Mutational analysis of a minibinder against human ERI1 exoribonuclease 3

The target is the exonuclease domain of human ERI1 exoribonuclease 3.

Target sequence: FLVLDFEATCDKPQIHPQEIIEFPILKLNGRTMEIESTFHMYVQPVVHPQLTPFCTELTGIIQAMVDGQPSLQQVLERVDEWMAKEGLLDPNVKSIFVTCGDWDLKVMLPGQCQYLGLPVADYFKQWINLKKAYSFAMGCWPKNGLLDMNKGLSLQHIGRPHSGIDDCKNIANIM

Starting binder sequence: SLREKRRRIRLGMYIQAVRLSDPETRLTYVKMYISWQDPTKEFLRAMEAVVRELGDERAAREVREAIAAR

Co-folded model of the target and the binder:
Amino acid sequence: FLVLDFEATCDKPQIHPQEIIEFPILKLNGRTMEIESTFHMYVQPVVHPQLTPFCTELTGIIQAMVDGQPSLQQVLERVDEWMAKEGLLDPNVKSIFVTCGDWDLKVMLPGQCQYLGLPVADYFKQWINLKKAYSFAMGCWPKNGLLDMNKGLSLQHIGRPHSGIDDCKNIANIM
Amino acid sequence: SLREKRRRIRLGMYIQAVRLSDPETRLTYVKMYISWQDPTKEFLRAMEAVVRELGDERAAREVREAIAAR
């Protein structure tokens, strides 16, 4: 399983377009559910290069963390290289993304790729929605995402809410 | 228990993987679920219902054989 949780530029009222600024992926072993490898990069936003105070307050991502970082195109190239290094592009190896909801891979990534004229890799086009799996198991919809799922399972929250990498760790702890 | 809740979550996750996949990939996920997650008969009957709905007789046979072995 490949656990993913983007962080993106945001504001109240919402800015357009939103841009990915944190790109974390955890490779989990399908048998043990242990973390085997981590991909983690920050991404420099280009349309709205200055992070809003609201975005920094929510995500903990400050301007210095994204300044000088690769573009989304370069980060996607590095994801593909990491996928190859981890043996995940081998057709005999089965892997699938796991996200908390549909936004990351249904809306955010395809939307930014369309804005930039970038293709979306085929491995991003299928994912497991952890909220659906939780709802299947628990009989209720986790409206507030990880907060509701951790609460319903009596799990302690790991790290900082709305940190992409820490949210990935919480997704991994649920499954 | 937390262990039981996680086992149900994993069933829900594998059901999504099975529904998303072509027949060959689906068969692989079914075999992985049976061998790696050690499901109960109840969980296997839920998976059987899904693969029968999809019309996948090879996957359905794998699940039935796993039920019979338990």
């Amino acid at each position: 399983f490949l656990v993913l949780d983007f962080e993106a530029t945001c504001d109240k009222p919402q800015i357009h377009p939103q841009e990915i600024i944190e790109f974390p992926i955890l490779k989990l072993n399908g048998r043990t559910m242990e973390i085997e490898s981590t991909f983690h990069m920050y991404v420099q936003p280009v349309v709205h290069p200055q992070l809003t105070p609201f975005c920094t307050e929510l995500t903990g991502i400050i301007q210095a963390m994204v300044d000088g970082q690769p573009s989304l195109q370069q980060v996607l190239e590095r994801v593909d290289e990491w996928m190859a290094k981890e043996g995940l592009l081998d057709p005999n190896v089965k892997s699938i993304f796991v996200t908390c909801g549909d936004w990351d891979l249904k809306v955010m990534l395809p939307g930014q790729c369309q804005y930039l004229g970038l293709p979306v890799a085929d491995y991003f086009k299928q994912w497991i929605n952890l909220k659906k799996a939780y709802s299947f198991a628990m009989g209720c919809w986790p409206k507030n995402g990880l907060l509701d799922m951790n609460k319903g399972l009596s799990l302690q929250h790991i790290g900082r809410p709305h940190s992409g990498i820490d949210d990935c760790k919480n997704i991994a702890n649920i499954m | 228990s937390l262990r039981e809740k996680r086992r149900r979550i994993r069933l829900g996750m594998y059901i999504q993987a099975v529904r998303l996949s072509d027949p060959e990939t689906r068969l692989t996920y079914v075999k992985m679920y049976i061998s790696w997650q050690d499901p109960t008969k109840e969980f296997l009957r839920a998976m059987e219902a899904v693969v029968r709905e999809l019309g996948d007789e090879r996957a359905a046979r794998e699940v039935r054989e796993a039920i019979a072995a338990r």

Every structure and every judgement of binding below comes from computational prediction, not from measurement.

1. The first trial gives the binder leucine in place of Gln16, tryptophan in place of Thr25 and glutamate in place of Thr28, and ranks worse than the starting design. Hydrogen bonds to target Lys94 and the target Asn129 backbone disappear, and Glu28 finds no stable partner. New bonds elsewhere apparently do not compensate.

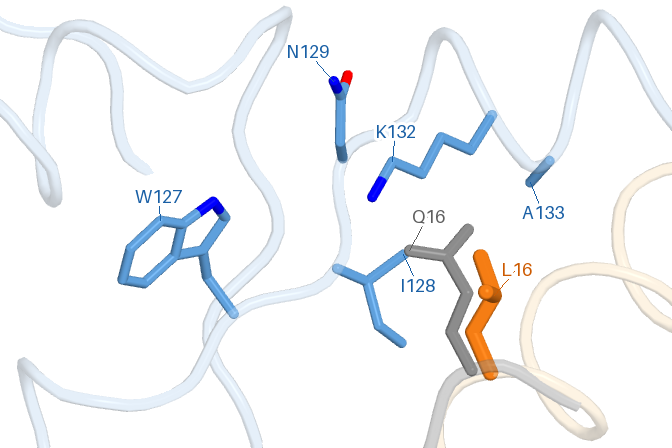
Leucine (orange) in place of binder Gln16 (gray), with target residues including Ile128, Asn129 and Lys132 in blue. Throughout, dashed lines are the polar contacts of just the one model drawn; only those that persist from model to model count as bonds in the text.

2. Glutamine in place of Tyr14 is predicted to impair binding. The tyrosine rests against target Phe1, whereas glutamine makes no lasting contact, which suggests that this aromatic patch needs a broad, largely nonpolar partner.

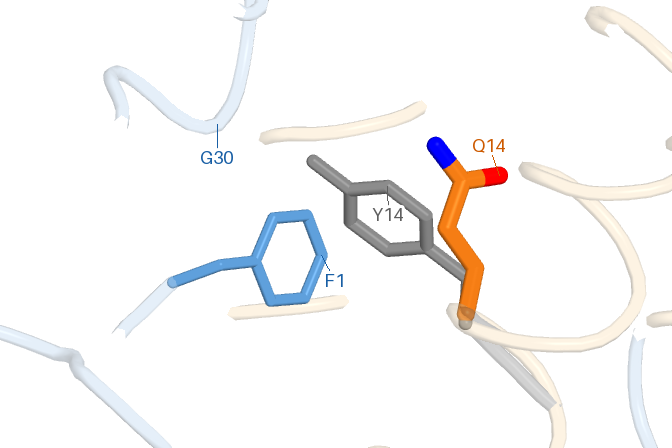
Glutamine in place of Tyr14, with target Phe1 and Gly30.

3. With serine in place of Lys5, tryptophan in place of Leu20 and histidine in place of Gln37, predicted affinity is essentially unchanged. Serine gives up most of the packing against target Met138 and Leu153, while tryptophan lies against target Gln126 and Trp127 and bonds to the latter's backbone. Loss and gain may cancel, and the starting design is retained.

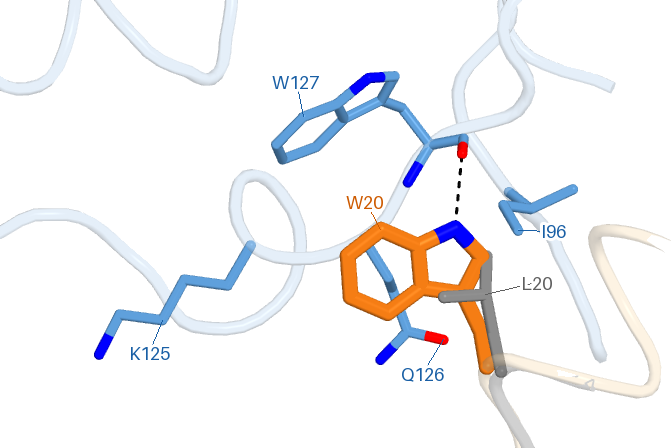
Tryptophan in place of Leu20, with target Ile96, Gln126 and Trp127.

4. Valine in place of Gln16 underperforms in silico. It still meets target Ile128, but loses the contact with target Lys132 and cannot hydrogen-bond to the target Asn129 backbone. Glutamine's reach and polar tip probably both help at this first-helix position.

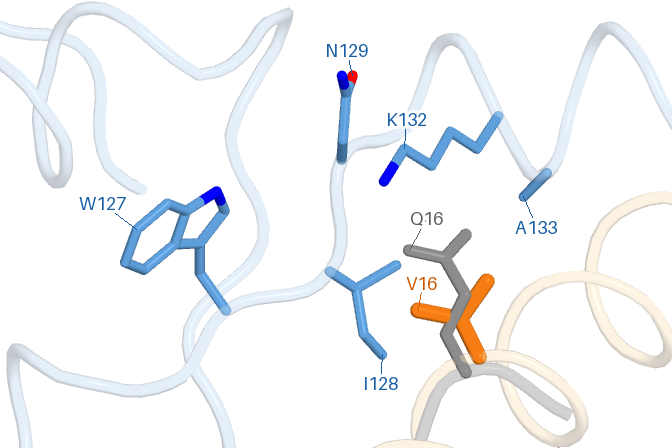
Valine in place of Gln16, with target Ile128, Asn129 and Lys132.

5. Isoleucine in place of Arg10, leucine in place of Met13 and aspartate in place of Thr25 are together disfavored by the calculation. Position 10 loses its hydrogen bond to the target Met175 backbone, and position 13 exchanges target Val98 for Ala133. A salt bridge from Asp25 to target Lys94 does not rescue the combination.

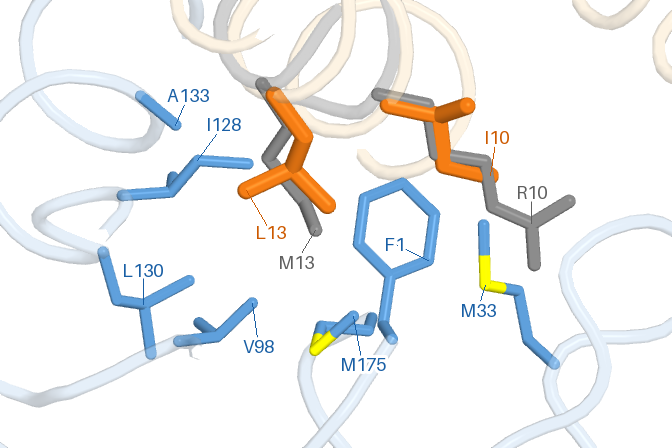
Leucine in place of Met13 and isoleucine in place of Arg10, with target Met33, Val98 and Met175.

6. This trial combines phenylalanine in place of Ile15, asparagine in place of Gln16, glutamine in place of Thr28 and aspartate in place of Gln37. Predicted affinity falls. Phe15 still contacts target Phe136 and Gln28 bonds to target Lys94, but the shorter Asn16 and Asp37 miss the backbone bonds to target Asn129 and Gly30, a plausible cost.

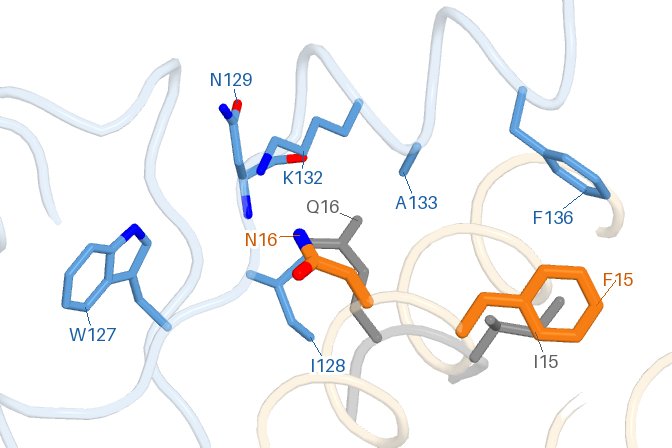
Asparagine in place of Gln16 and phenylalanine in place of Ile15, with target Ile128, Asn129 and Phe136.

7. Methionine in place of Gln37 ranks slightly better and is carried forward. This second-helix residue trades a hydrogen bond to the target Gly30 backbone for packing against target Arg31 and Met33, whose nonpolar portions may suit a flexible hydrophobic chain. The binder's Leu20 backbone also gains a bond to target Gln126.

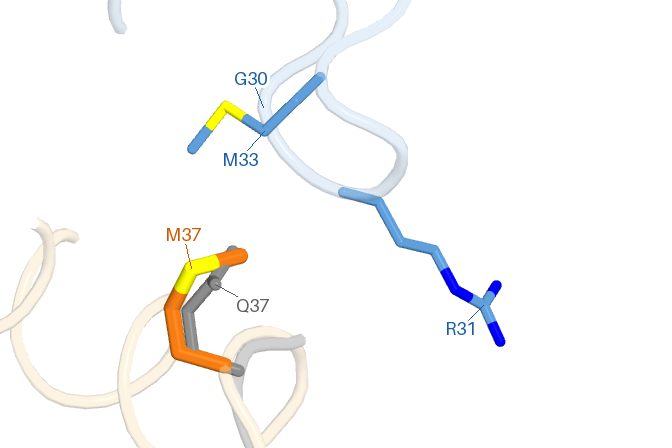
Methionine in place of Gln37, with target Gly30, Arg31 and Met33.

8. Asparagine in place of Gln16, glutamine in place of Leu20 and glutamate in place of Trp36 rank about level with the best design so far and are not kept. The bond to target Asn129 is lost, perhaps offset by one from Gln20 to the target Trp127 backbone. Glu36 preserves the packing against target Gly30 and Arg31.

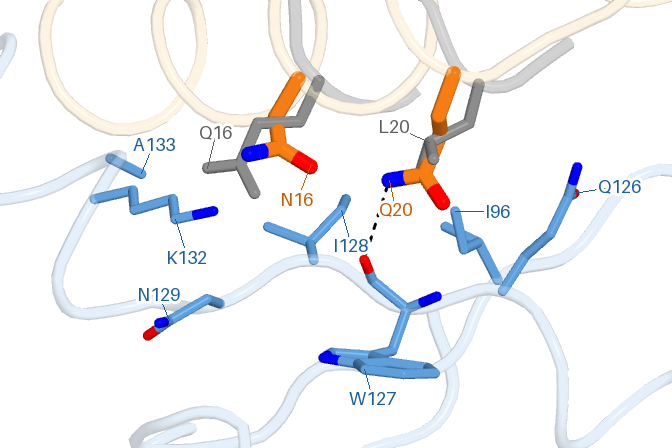
Asparagine in place of Gln16 and glutamine in place of Leu20, with target Gln126, Trp127 and Asn129.

9. With phenylalanine in place of Arg6, tryptophan in place of Arg10, tyrosine in place of Thr25 and leucine in place of Met37, the design ranks far worse. The binder cannot be placed reliably, so its new contacts are unknown. Bulky rings replace three residues that hydrogen-bond to target Asn173, Met175 and Lys94, which may be more than the interface can accommodate.

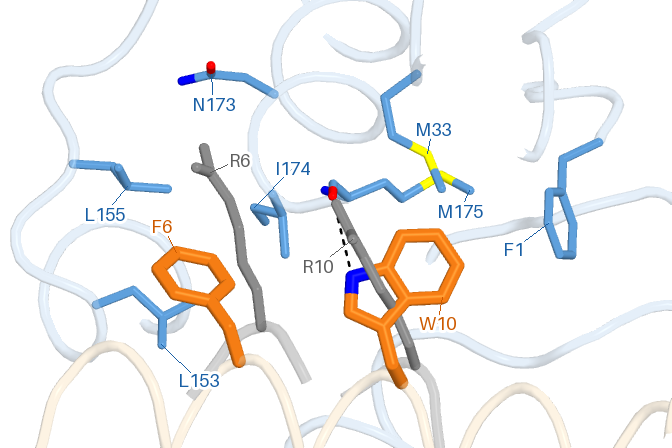
Phenylalanine in place of Arg6 and tryptophan in place of Arg10, with target Met33, Asn173 and Met175.

10. Glutamine in place of Arg6 leaves predicted affinity about the same and is not adopted here. Arginine hydrogen-bonds to target Asn173, and glutamine to the backbones of target Asn173 and Ile174. A neutral donor therefore seems to serve as well as a charged one.

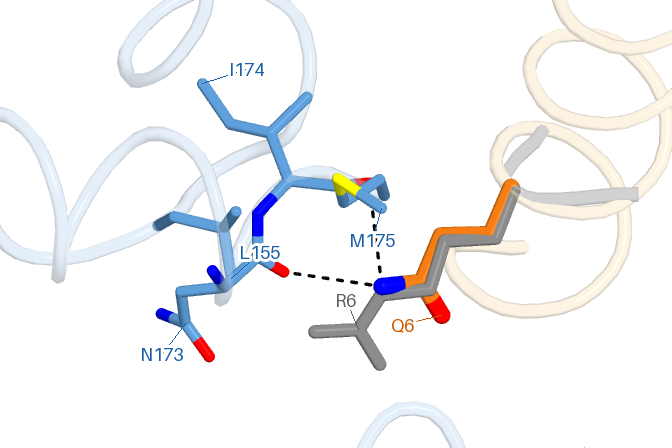
Glutamine in place of Arg6, with target Asn173 and Ile174.

11. Isoleucine in place of Met13, tryptophan in place of Thr28 and aspartate in place of Trp36 are predicted to impair binding. Ile13 no longer reaches target Val98, and Asp36 forms a salt bridge with target Arg31 but leaves target Gly30. Trp28 stays against target Lys94, while binder Thr25 loses its bond to that lysine. Any of these losses could contribute.

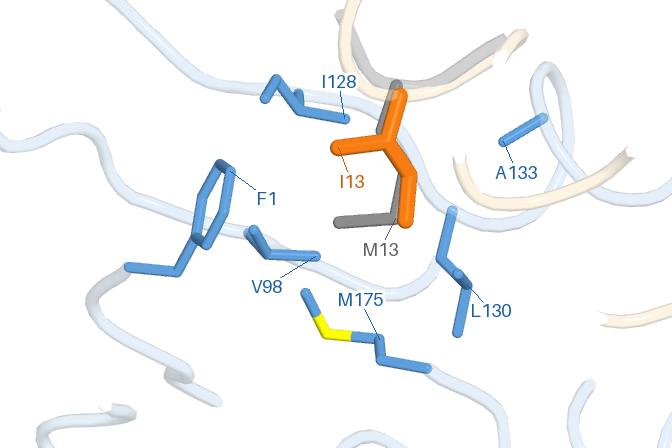
Isoleucine in place of Met13, with target Phe1, Val98 and Ile128.

12. Isoleucine in place of Met13, now with glutamate in place of Thr28 and tyrosine in place of Trp36, underperforms in silico. Ile13 loses both target Val98 and Ile128, Glu28 only grazes target Lys94, and Tyr36 keeps target Arg31 alone. A short, branched residue may fill the hydrophobic site around position 13 less well than methionine.

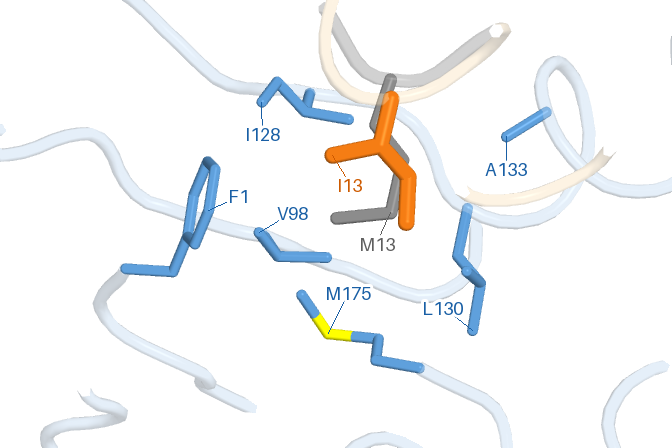
Isoleucine in place of Met13, with target Val98, Ile128 and Met175.

13. This trial introduces arginine in place of Gly12, valine in place of Ile15, leucine in place of Gln16 and threonine in place of Tyr29. Predicted affinity falls sharply, and no dependable binding geometry emerges. Gly12 lies close to target Ala133 and Phe136, so arginine may lack room. The side chains that bond to the target Asn129 and Ser95 backbones are also removed.

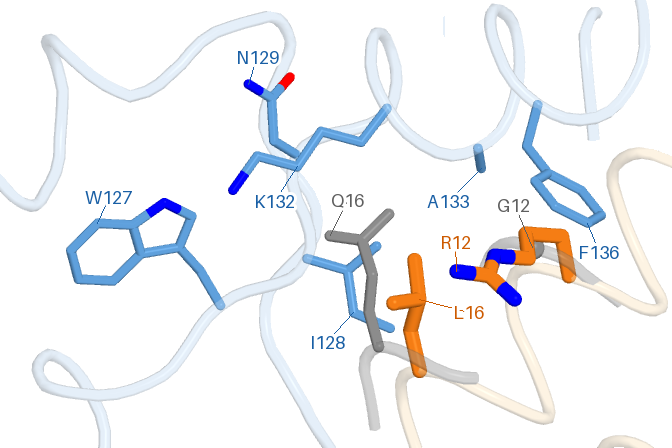
Leucine in place of Gln16 and arginine in place of Gly12, with target Asn129, Ala133 and Phe136.

14. Glutamate in place of both Thr28 and Ala46, glutamine in place of Met37 and histidine in place of Phe43 make no clear difference to the ranking and are set aside. Glu28 maintains contact with target Lys94, and Gln37 swaps methionine's packing for the original bond to target Gly30. The third-helix positions, 43 and 46, scarcely engage the target.

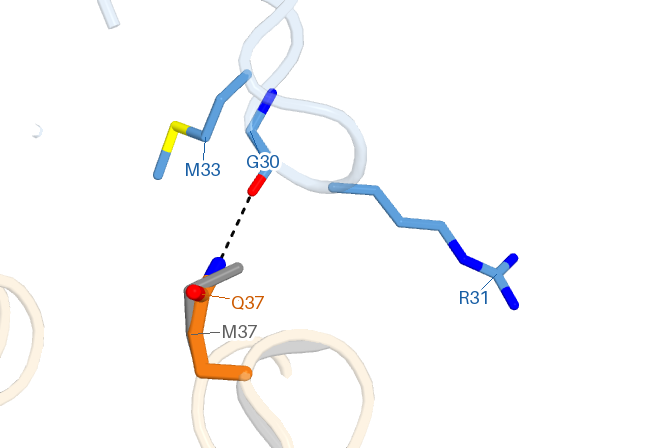
Glutamine in place of Met37, with target Gly30, Arg31 and Met33.

15. Lysine in place of Arg6, isoleucine in place of both Met13 and Met37, and glutamine in place of Leu20 are disfavored by the calculation. Lys6 retains a backbone bond to target Asn173, and Gln20 adds one to target Trp127. However, Ile13 misses target Val98 and Ile37 only brushes target Met33, suggesting that methionine's length is useful.

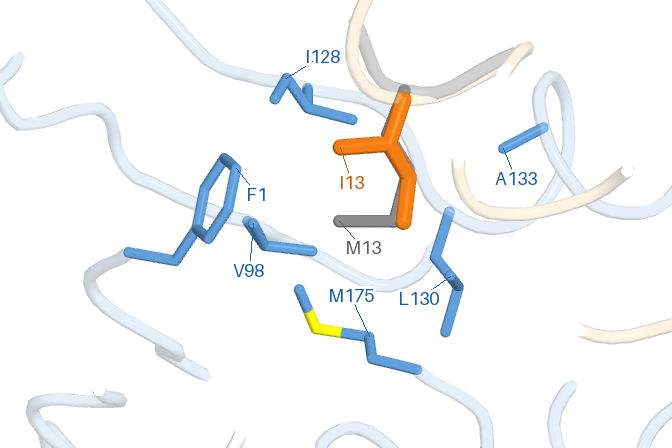
Isoleucine in place of Met13, with target Phe1, Val98 and Met175.

16. Glutamine in place of Arg6, glutamate in place of both Thr28 and Ala46, and arginine in place of Met32 are predicted to improve binding, and all four are carried forward. Met32 has no stable target contact, whereas Arg32 hydrogen-bonds to the target Lys94 backbone. Gln6 again bonds to target Asn173 and Ile174. Arg32 is a plausible contributor, since the other three mutations appear in neutral trials, but it is not tested alone.

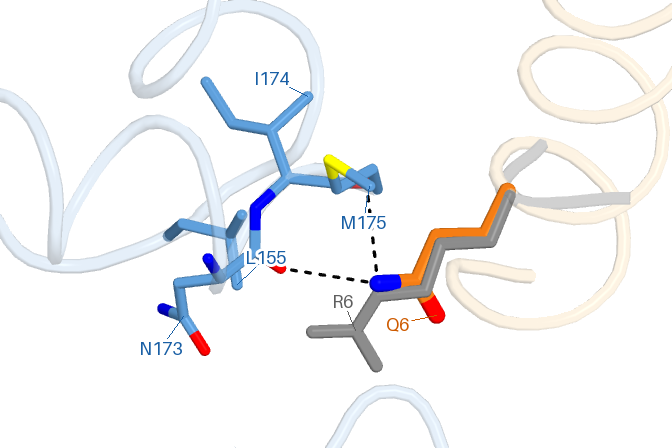
Glutamine in place of Arg6, with target Asn173, Ile174 and Met175.

17. With isoleucine in place of Leu2, leucine in place of Ile15, methionine in place of Arg32 and glutamine in place of Met37, the binder ranks worse than the best design so far. Position 2 loses target Leu153, position 32 its bond to target Lys94, and position 37 its packing against target Met33. These losses may outweigh a new salt bridge from Glu28 to target Lys94.

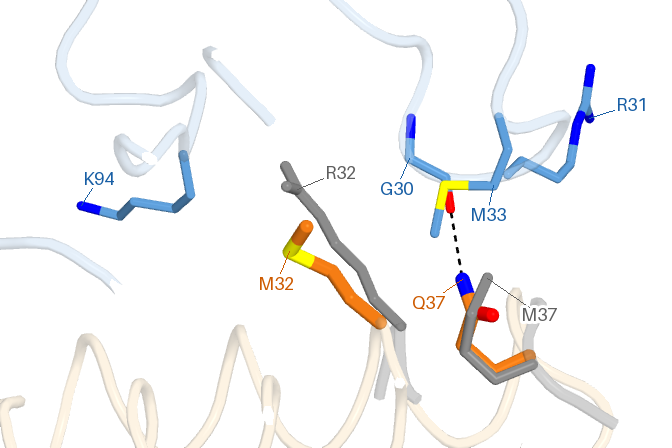
Glutamine in place of Met37 and methionine in place of Arg32, with target Gly30, Met33 and Lys94.

18. Leucine in place of Ile15, glutamate in place of Ser35 and aspartate in place of Phe43 outperform the best design so far in silico and are kept. Leu15 meets target Phe136 as isoleucine does, Glu35 only skims target Arg31, and Asp43 has no persistent target partner. The contacts do not explain the gain.

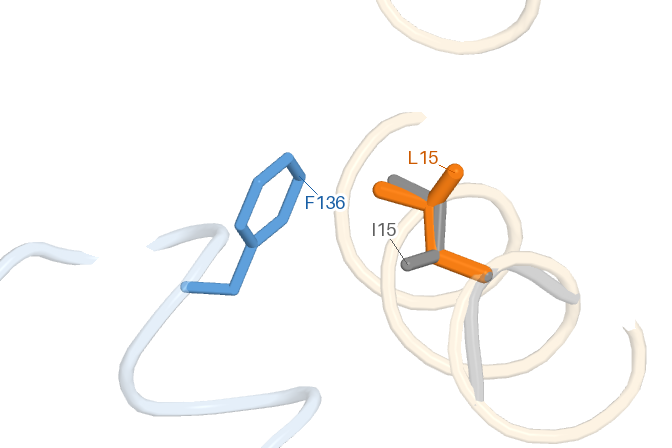
Leucine in place of Ile15, with target Phe136.

The design from trial 18 is the best overall, ranking far better than the start with a confidently predicted interface. It carries Gln6, Leu15, Glu28, Arg32, Glu35, Met37, Asp43 and Glu46.

Final binder sequence: SLREKQRRIRLGMYLQAVRLSDPETRLEYVKRYIEWMDPTKEDLREMEAVVRELGDERAAREVREAIAAR

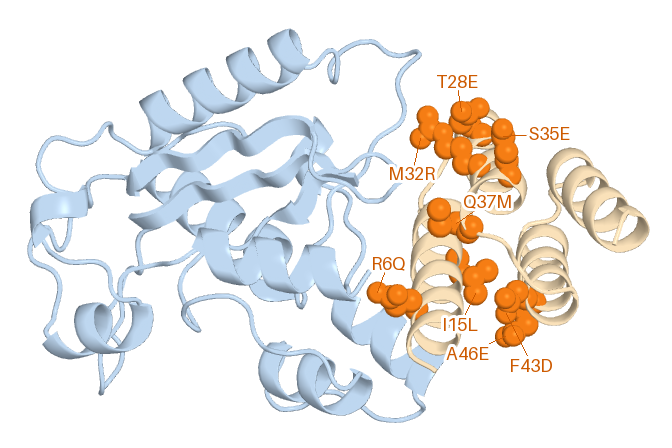
The final complex, with the target pale blue, the binder pale orange and side chains that differ from the start as orange spheres.

The predictions favor a first helix that presents hydrophobic side chains to this target: Leu2 and Ile9 against target Leu153, Leu11 and Leu15 against target Phe136, Tyr14 against target Phe1, and a long, unbranched Met13 reaching target Val98. Polar residues complement these by bonding to the target backbone, with glutamine or arginine at position 6 for target Asn173, Arg10 for target Met175 and Gln16 for target Asn129. On the second helix, the favored design places the hydrogen-bonding Thr25, Tyr29 and Arg32 around target Lys94 and Ser95, and methionine at position 37, beside target Met33, offers a slight computed advantage.

The clearest mutations to avoid are glutamine in place of Tyr14 and valine in place of Gln16, each disfavored alone. Branched residues at position 13, aromatic residues at 6, 10 and 25, and arginine at 12 also appear only in designs that rank worse, although always alongside other mutations.